# Substitutions in a nanobody against a Mucilaginibacter lipid-binding hydrolase

Target hydrolase: MKNLKMTALLAFSILIITSCTKESPVCCALPYSPYISADKNGDNWHAVAAGLSISNDSLAIRGAQTEEQLIMRIKFNGTGHYDLQNKATFFTTVGQDVVTSEYGTDATAVNSLDITEYNAADNIIVGTYNLSLKKDSHYPNEAYPVSMKFVNGKFSVKLPK

Starting nanobody: QVQLVESGGGVVQAGGSLRLSCAASGSISGIYTPAWYRQAPGNVRRLVAAIGSKSGSTNYEDSVRGRFTISRDNAENTVSLQMNSLKPEDTAIYYCNVNARFYGGTLWPKSWGQGTQVTVSS

Folding the sequences together gives this model.
């Protein structure tokens, strides 16, 4: 029974090794988890992040909560600085359907995004952003602030296929 | 673009009621959010009420909440605004229009109809 014991020990060692490589699909199977966050008007803010293809080879970086959406549009050209004037919108809803407030860029302030990392193999970008947004005058309700500021903004999204 | 025609305006005493109607030339369901706006002389046009196409959720200007009710009839392609307890401050031209949402924000209407005048006498 020596050969059977040696075969069983080798098979057990092989199973452990193959379990680590095969059943360690952590490096192969863990899904990428995009994120977007900021301090929004002084409060911590997080949303579900996505990168979306829009017309003219533009990229939309979207953060969505149940009743809030942030959309930043850039023409992607690798790592670097991106001006977001007239390229960022934040809006609130009720029932995920009816807009209750909408914000565009304040032309008197800096609105920008930086892509600090680009993983071309996985099509992942990482970056930072800062926004100063102003409420659209069609929305008169004072329950919604006249300005919406995102500071210390951070994001990671996958570029769309 | 969907064409919209407003009707139902008129002169009414304070405390009275009016019902405005908006007829659309095409479907106002799906991504479209119908709304009523008003503009008093010398002021900007502001949202009065909006209604969602999926949820039936509503948004009202604070000064009309509890007095005005927006409703829609998808079979008739109409949007109505029931205005109760009218005040002189409600005097304005009332407009109906729609917005559409997309990833780049809200598509605001590029053109407006003539509207319907509401005049509330004290």
């Amino acid at each position: 029974m020596k050969n059977l014991k040696m075969t069983a020990l080798l098979a057990f060692s092989i199973l452990i090794i193959t379990s680590c490589t095969k059943e360690s699909p952590v490096c192969c199977a863990l899904p990428y988890s995009p994120y977007i966050s900021a301090d929004k008007n002084g409060d911590n803010w997080h949303a579900v992040a996505a990168g979306l293809s829009i017309s003219n080879d533009s990229l939309a970086i979207r953060g969505a909560q149940t009743e809030e959406q942030l959309i930043m549009r850039i023409k992607f050209n690798g790592t670097g600085h991106y001006d977001l004037q007239n390229k960022a919108t934040f809006f609130t809803t009720v029932g995920q359907d009816v807009v209750t407030s909408e914000y565009g860029t304040d032309a008197t302030a800096v609105n920008s995004l930086d892509i600090t990392e680009y993983n071309a193999a996985d099509n992942i970008i990482v970056g930072t952003y800062n926004l100063s947004l102003k409420k659209d005058s069609h929305y008169p309700n004072e329950a919604y602030p006249v300005s919406m500021k995102f500071v210390n903004g951070k994001f990671s999204v996958k570029l769309p296929k | 673009q969907v064409q919209l025609v407003e009707s139902g305006g008129g002169v009414v005493q304070a405390g009275g009621s009016l019902r405005l109607s908006c007829a659309a030339s095409g479907s106002i369901s799906g991504i479209y959010t119908p709304a009523w706006y008003r503009q008093a002389p010398g002021n900007v046009r502001r949202l009065v009420a909006a209604i969602g196409s999926k949820s039936g959720s509503t948004n009202y200007e604070d000064s009309v909440r509890g007095r005005f009710t927006i409703s829609r009839d998808n079979a008739e392609n109409t949007v109505s605004l029931q205005m109760n307890s009218l005040k002189p401050e409600d005097t304005a031209i009332y407009y109906c229009n729609v917005n559409a949402r997309f990833y780049g924000g809200t598509l605001w209407p590029k053109s407006w109809g003539q509207g319907t005048q509401v005049t509330v006498s004290s």

The site spans target strands, including Asp97 to Thr100, and the target loop from His138 to Asn141. The nanobody's CDR1 and CDR2 loops meet the strands, its framework meets the loop, and CDR3 reaches both.

All structures and outcomes here are computed, not measured. Numbering is sequential along each chain, and residues are the binder's unless called the target's. Each variant is built on the working design, the best so far, and replaces it only by outranking it.

## 1. Ser57 to Gly, Asn59 to Thr, Tyr103 to His

Ser57 rests on target Val94, Asn59 on target Thr100, and Tyr103 on target Leu52 and Arg62. Would these substitutions make predicted binding worse or better?

Prediction: Worse. No reliable pose emerges to show which substitution is responsible.

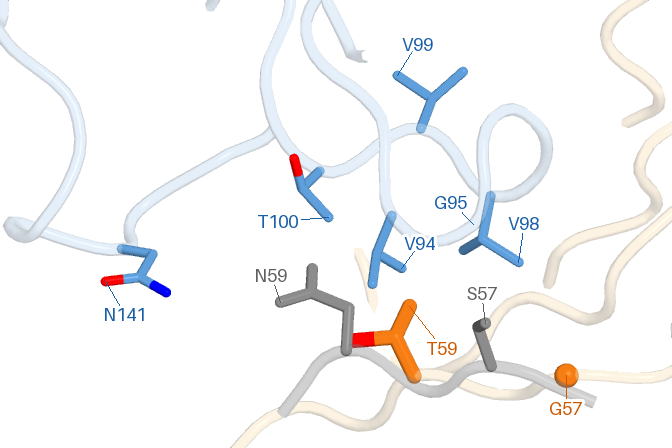
Asn59 to Thr and Ser57 to Gly (old gray, new orange) near target Val94 and Thr100 (blue). These views use one predicted model apiece and draw its polar contacts as dashes; the text goes by what most predictions agree on, which may be fewer bonds.

## 2. Ile51 to Val, Asn99 to Pro, Gly104 to Ala

Ile51 grazes target Val98, Asn99 target Tyr139, and Gly104 target Ile71 and Arg73. Is this design expected to bind better?

Prediction: No, they are on par. Pro99 meets target Val99 and the pose shifts. New framework contacts may offset losses, including Leu47's backbone hydrogen bond with target His138.

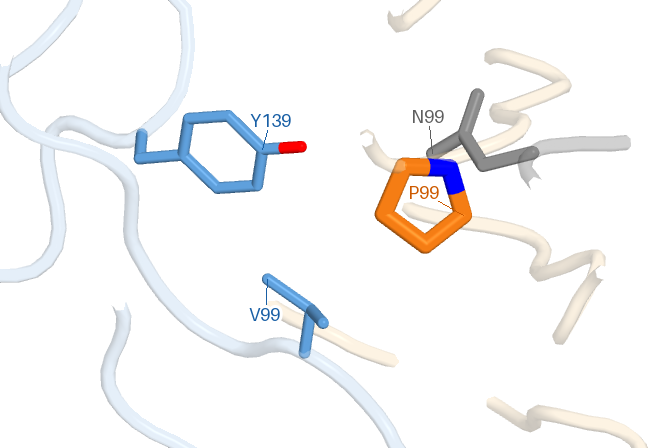
Asn99 to Pro, with target Val99 and Tyr139.

## 3. Asn99 to Leu

Asn99, in CDR3, only brushes target Tyr139. What is the modelled effect?

Prediction: Decline. The pose is uncertain, and that faint original contact does not explain the loss.

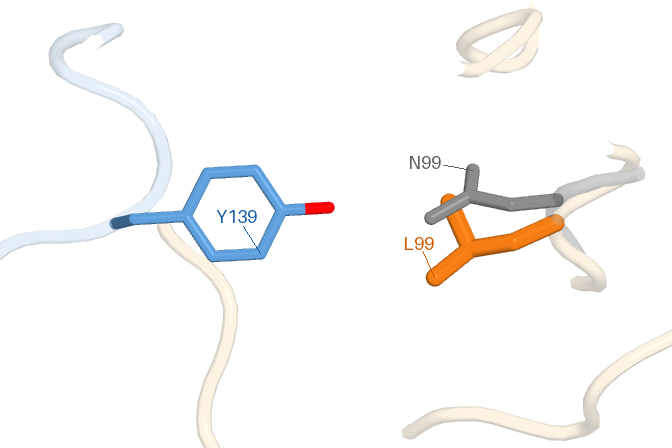
Asn99 to Leu, with target Tyr139.

## 4. Gly52 to Lys, Ser57 to Phe, Arg101 to Val

Gly52 skims target Asp97 and Val98, Ser57 meets target Val94, and Arg101 grazes target Val99. Is predicted binding worse?

Prediction: Yes, far worse, with no dependable pose. Bulky side chains may crowd CDR2, though no substitution is isolated.

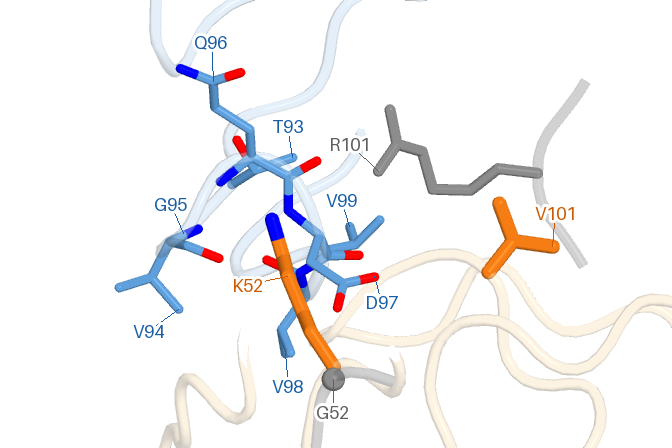
Arg101 to Val and Gly52 to Lys, laid onto the earlier pose, with target Asp97 to Val99.

## 5. Tyr32 to Asp, Arg101 to Phe, Thr106 to Leu

Tyr32 and Thr106 lack steady contacts, while Arg101 brushes target Val99. Would modelled binding get worse or better?

Prediction: Better, making this the working design. Phe101 lies against target Gln69 and Phe91, although Ser53 loses its hydrogen bond to target Asp97. Aromatic packing may help, but the credit could be shared.

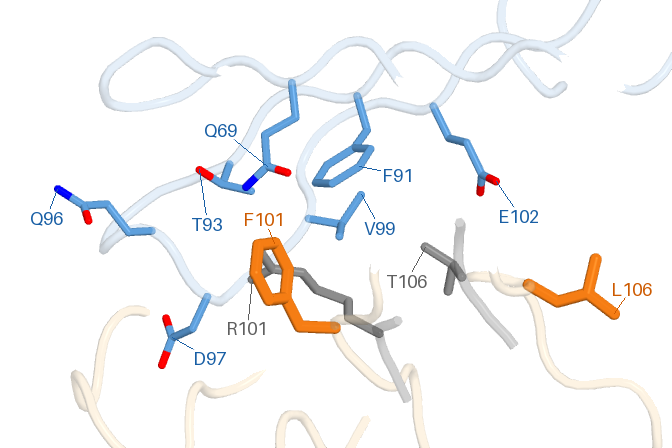
Arg101 to Phe and Thr106 to Leu, with target Gln69 and Phe91.

## 6. Tyr103 to Arg

Tyr103, in CDR3, leans on target Leu52 and Arg62. Does arginine give a better predicted binder?

Prediction: No, they are about level. Arg103 finds no stable partner, while Phe101 picks up target Gln96. The tyrosine's packing appears dispensable.

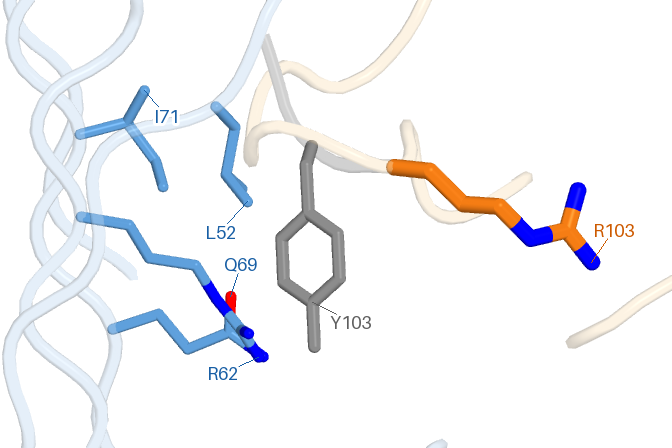
Tyr103 to Arg, with target Leu52 and Arg62.

## 7. Thr33 to Ser

Thr33, in CDR1, sits against target Val98. Which word describes the computed effect?

Prediction: Improvement, and Ser33 is kept. It still meets target Val98, while Tyr103 leaves target Arg62. Threonine's methyl seems unnecessary, but the contacts do not explain the gain.

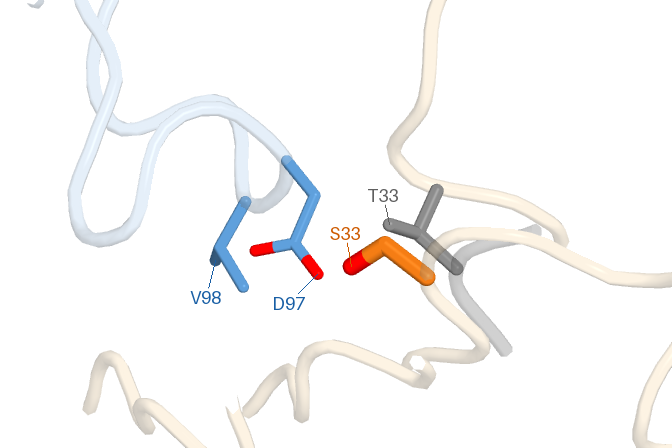
Thr33 to Ser, with target Asp97 and Val98.

## 8. Gly105 to Asp

Gly105, in CDR3, lightly touches target Arg62 and Gln69. Is aspartate expected to weaken binding?

Prediction: Yes, despite a new salt bridge with target Arg73. Stripping water from the carboxylate may cost more than the pairing returns.

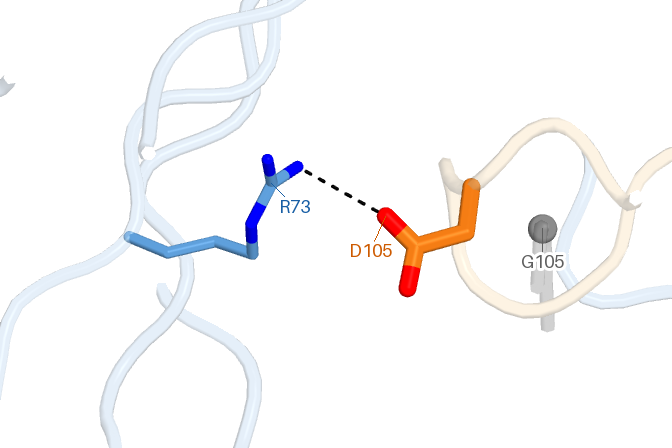
Gly105 to Asp near target Arg73, with the old binder laid onto the new pose.

## 9. Asn99 to Leu, Ala100 to Arg, Leu106 to Phe

Asn99 now hydrogen-bonds to target Tyr139 and the backbone of target Val99. Ala100 grazes target Asp97 and Val99, and Leu106 rests on target Ile54 and Ile71. Would predicted binding fall or rise?

Prediction: It falls sharply. Phe106 moves to target Phe91 and Val99, and Arg100 has no lasting contact. Leucine cannot make asparagine's side-chain hydrogen bonds, which probably contributes.

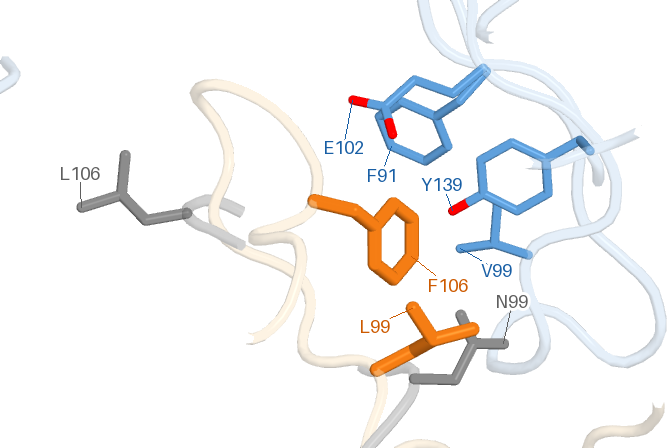
Leu106 to Phe and Asn99 to Leu near target Phe91 and Tyr139, with the old binder on the new pose.

## 10. Leu107 to Met

Leu107, in CDR3, contacts target Phe91. Is the methionine version a better binder in the model?

Prediction: No, they are comparable. Met107 also reaches target Val99 and Glu102, but ordering its flexible chain may cancel any benefit.

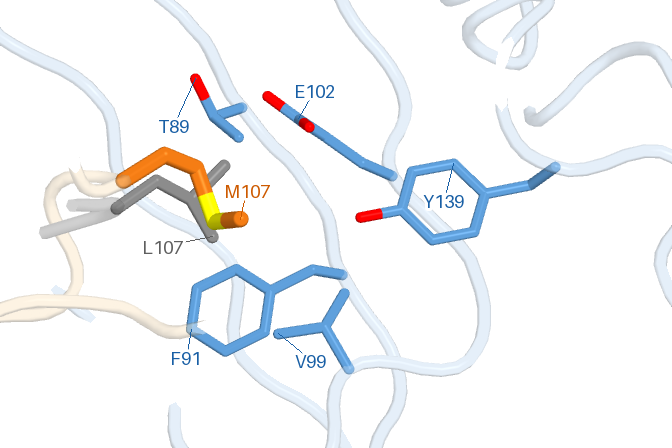
Leu107 to Met, with target Phe91, Val99 and Glu102.

## 11. Gly105 to Thr, Leu107 to Arg, Trp108 to Leu

Gly105 skims target Arg62 and Gln69, Leu107 meets target Phe91, and Trp108 now lacks a steady partner. What is the predicted consequence?

Prediction: Improvement, and all three carry forward. Thr105 nestles against target Leu52, Ala60 and Ile71, a nonpolar patch that plausibly suits its methyl better than aspartate's charge. Arg107 forms a salt bridge with target Glu102, and Leu108 stays unengaged. Their contributions cannot be separated.

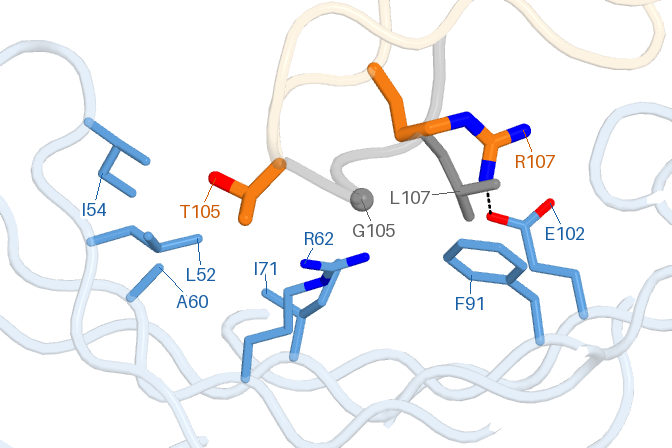
Gly105 to Thr and Leu107 to Arg, with target Leu52, Ala60, Ile71 and Glu102.

## 12. Ser53 to Thr, Lys54 to Arg, Gly104 to Arg

Ser53 and Lys54 make backbone hydrogen bonds to target Asp97, while Gly104 has no regular contact. Is modelled binding worse?

Prediction: Yes. Both bonds survive, but Thr105 loses target Ala60. Arg104, itself without a partner, may disturb CDR3.

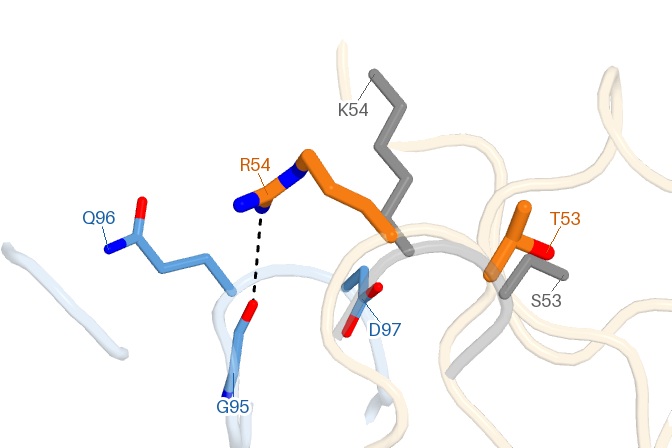
Lys54 to Arg and Ser53 to Thr, with target Gly95 to Asp97.

## 13. Lys54 to Arg, Ser57 to Ala, Lys110 to Arg

Lys54's backbone bonds to target Asp97, Ser57 touches target Val94, and Lys110 is unengaged. Would predicted binding be worse or better?

Prediction: Worse. The CDR2 contacts persist, and Arg110 gains a salt bridge with target Glu102 and a hydrogen bond to target Tyr139. Thr105 again loses target Ala60, but the cause is unclear.

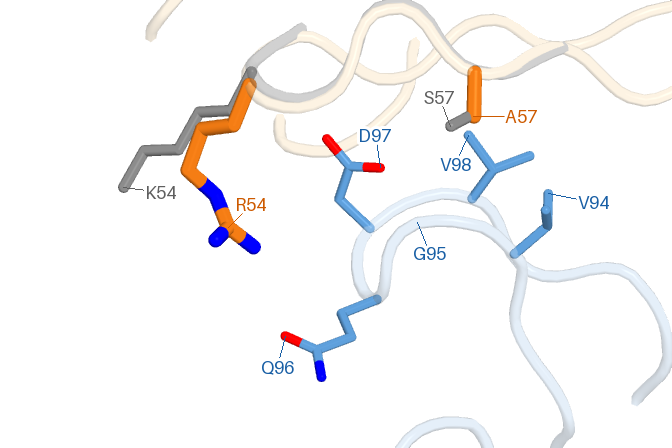
Ser57 to Ala and Lys54 to Arg, with target Val94 and Asp97.

## 14. Ile51 to Leu, Asn59 to Gly, Asn99 to Thr

Ile51 brushes target Val98, Asn59 rests on target Thr100, and Asn99 bonds to target Val99 and Tyr139. Is this expected to beat the working design?

Prediction: No, it is far poorer, with no trustworthy pose. Removing both asparagines may leave the target strand poorly held.

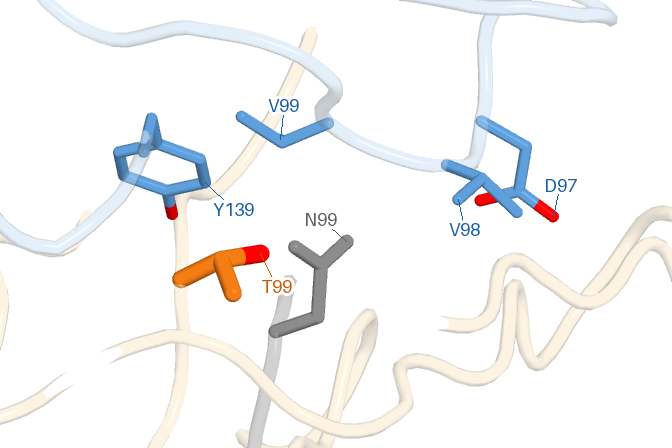
Asn99 to Thr, with target Val99 and Tyr139.

## 15. Asp32 to Asn, Ser57 to Ala, Asn99 to Leu

Asp32 grazes target Asp97, Ser57 meets target Val94, and Asn99 links target Val99 and Tyr139. What is the computed effect?

Prediction: A large decline. Leu99 contacts target Val99 without hydrogen bonding, and Ser33, Phe102 and Thr105 each lose packing. The missing bonds may loosen the surrounding interface.

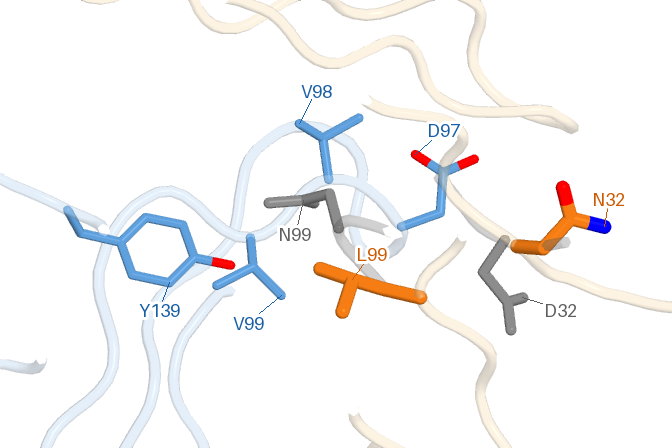
Asn99 to Leu and Asp32 to Asn, with target Asp97, Val99 and Tyr139.

## 16. Ser33 to Thr, Ile51 to Leu, Asn99 to Leu

Ser33 sits on target Val98, which Ile51 skims, and Asn99 holds target Val99 and Tyr139. Is predicted binding worse?

Prediction: Yes. The pose shifts, Thr33 bonds to target Asp97's backbone, and Ser53 and Lys54 lose their bonds to that residue. Leu99, scarcely touching target Val99, is a likely contributor because it also loses alone.

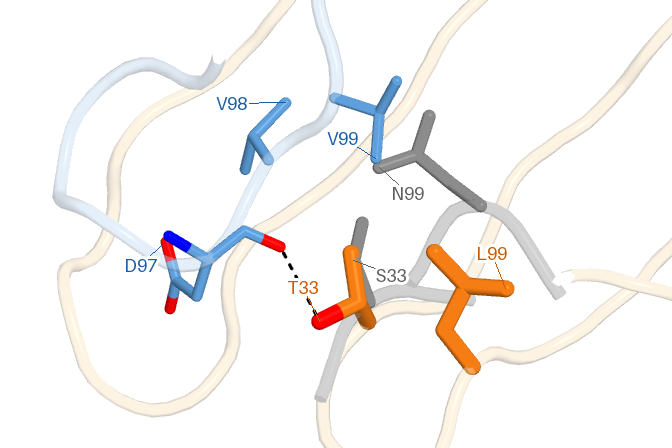
Asn99 to Leu and Ser33 to Thr near target Asp97 to Val99, with the old binder on the new pose.

## 17. Gly104 to Arg

Gly104, in CDR3, makes no consistent contact. Would arginine hurt or help modelled binding?

Prediction: It hurts greatly. Arg104 settles on target Phe91 while Phe102 loses that contact. Here and in design 12, arginine appears to disrupt a neighbour's nonpolar packing.

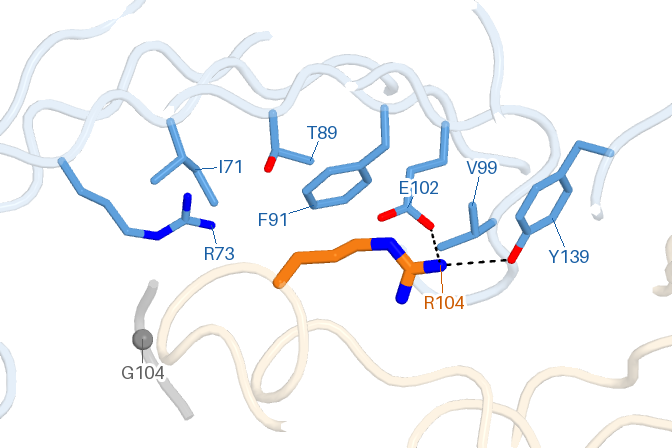
Gly104 to Arg near target Phe91, with the old binder on the new pose.

## What the predictions favor

Design 11, which inherits the substitutions of designs 5 and 7, is best overall. It is predicted to bind far better than the start, with a confidently modelled interface.

Final nanobody: QVQLVESGGGVVQAGGSLRLSCAASGSISGIDSPAWYRQAPGNVRRLVAAIGSKSGSTNYEDSVRGRFTISRDNAENTVSLQMNSLKPEDTAIYYCNVNAFFYGTLRLPKSWGQGTQVTVSS

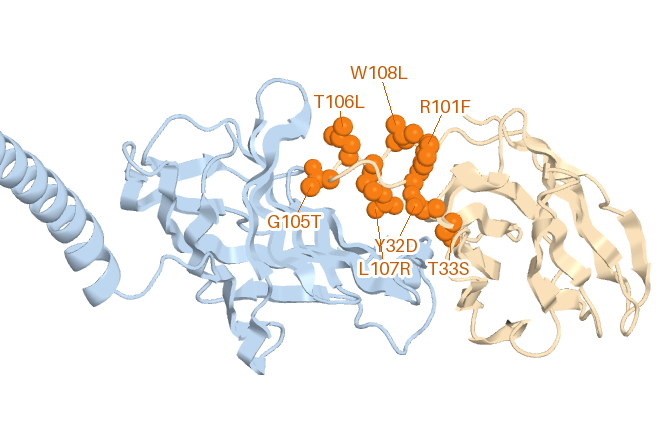
The final complex, target pale blue and binder pale orange, with substituted side chains as orange spheres.

Along the target strand, the predictions favor small, polar Ser33 against target Val98, backbone hydrogen bonds from positions 53 to 55 to target Asp97, and Asn99's amide linking target Val99 and Tyr139. Compact Ser57 and Asn59 seem worth keeping, though neither is tested alone. Framework residues, including Tyr37, Arg46, Leu47 and Asp62, hold the target loop.

In CDR3, they favor aromatic Phe102 on target Phe91, small uncharged Thr105 on the nonpolar patch, and positive Arg107 beside target Glu102. The first is never varied, and the other two arrive together.

They disfavor leucine at 99, arginine at 104 and aspartate at 105, although proline at 99 and alanine at 104 are tolerated together in a shifted pose. An added contact, even a salt bridge, does not guarantee better predicted binding.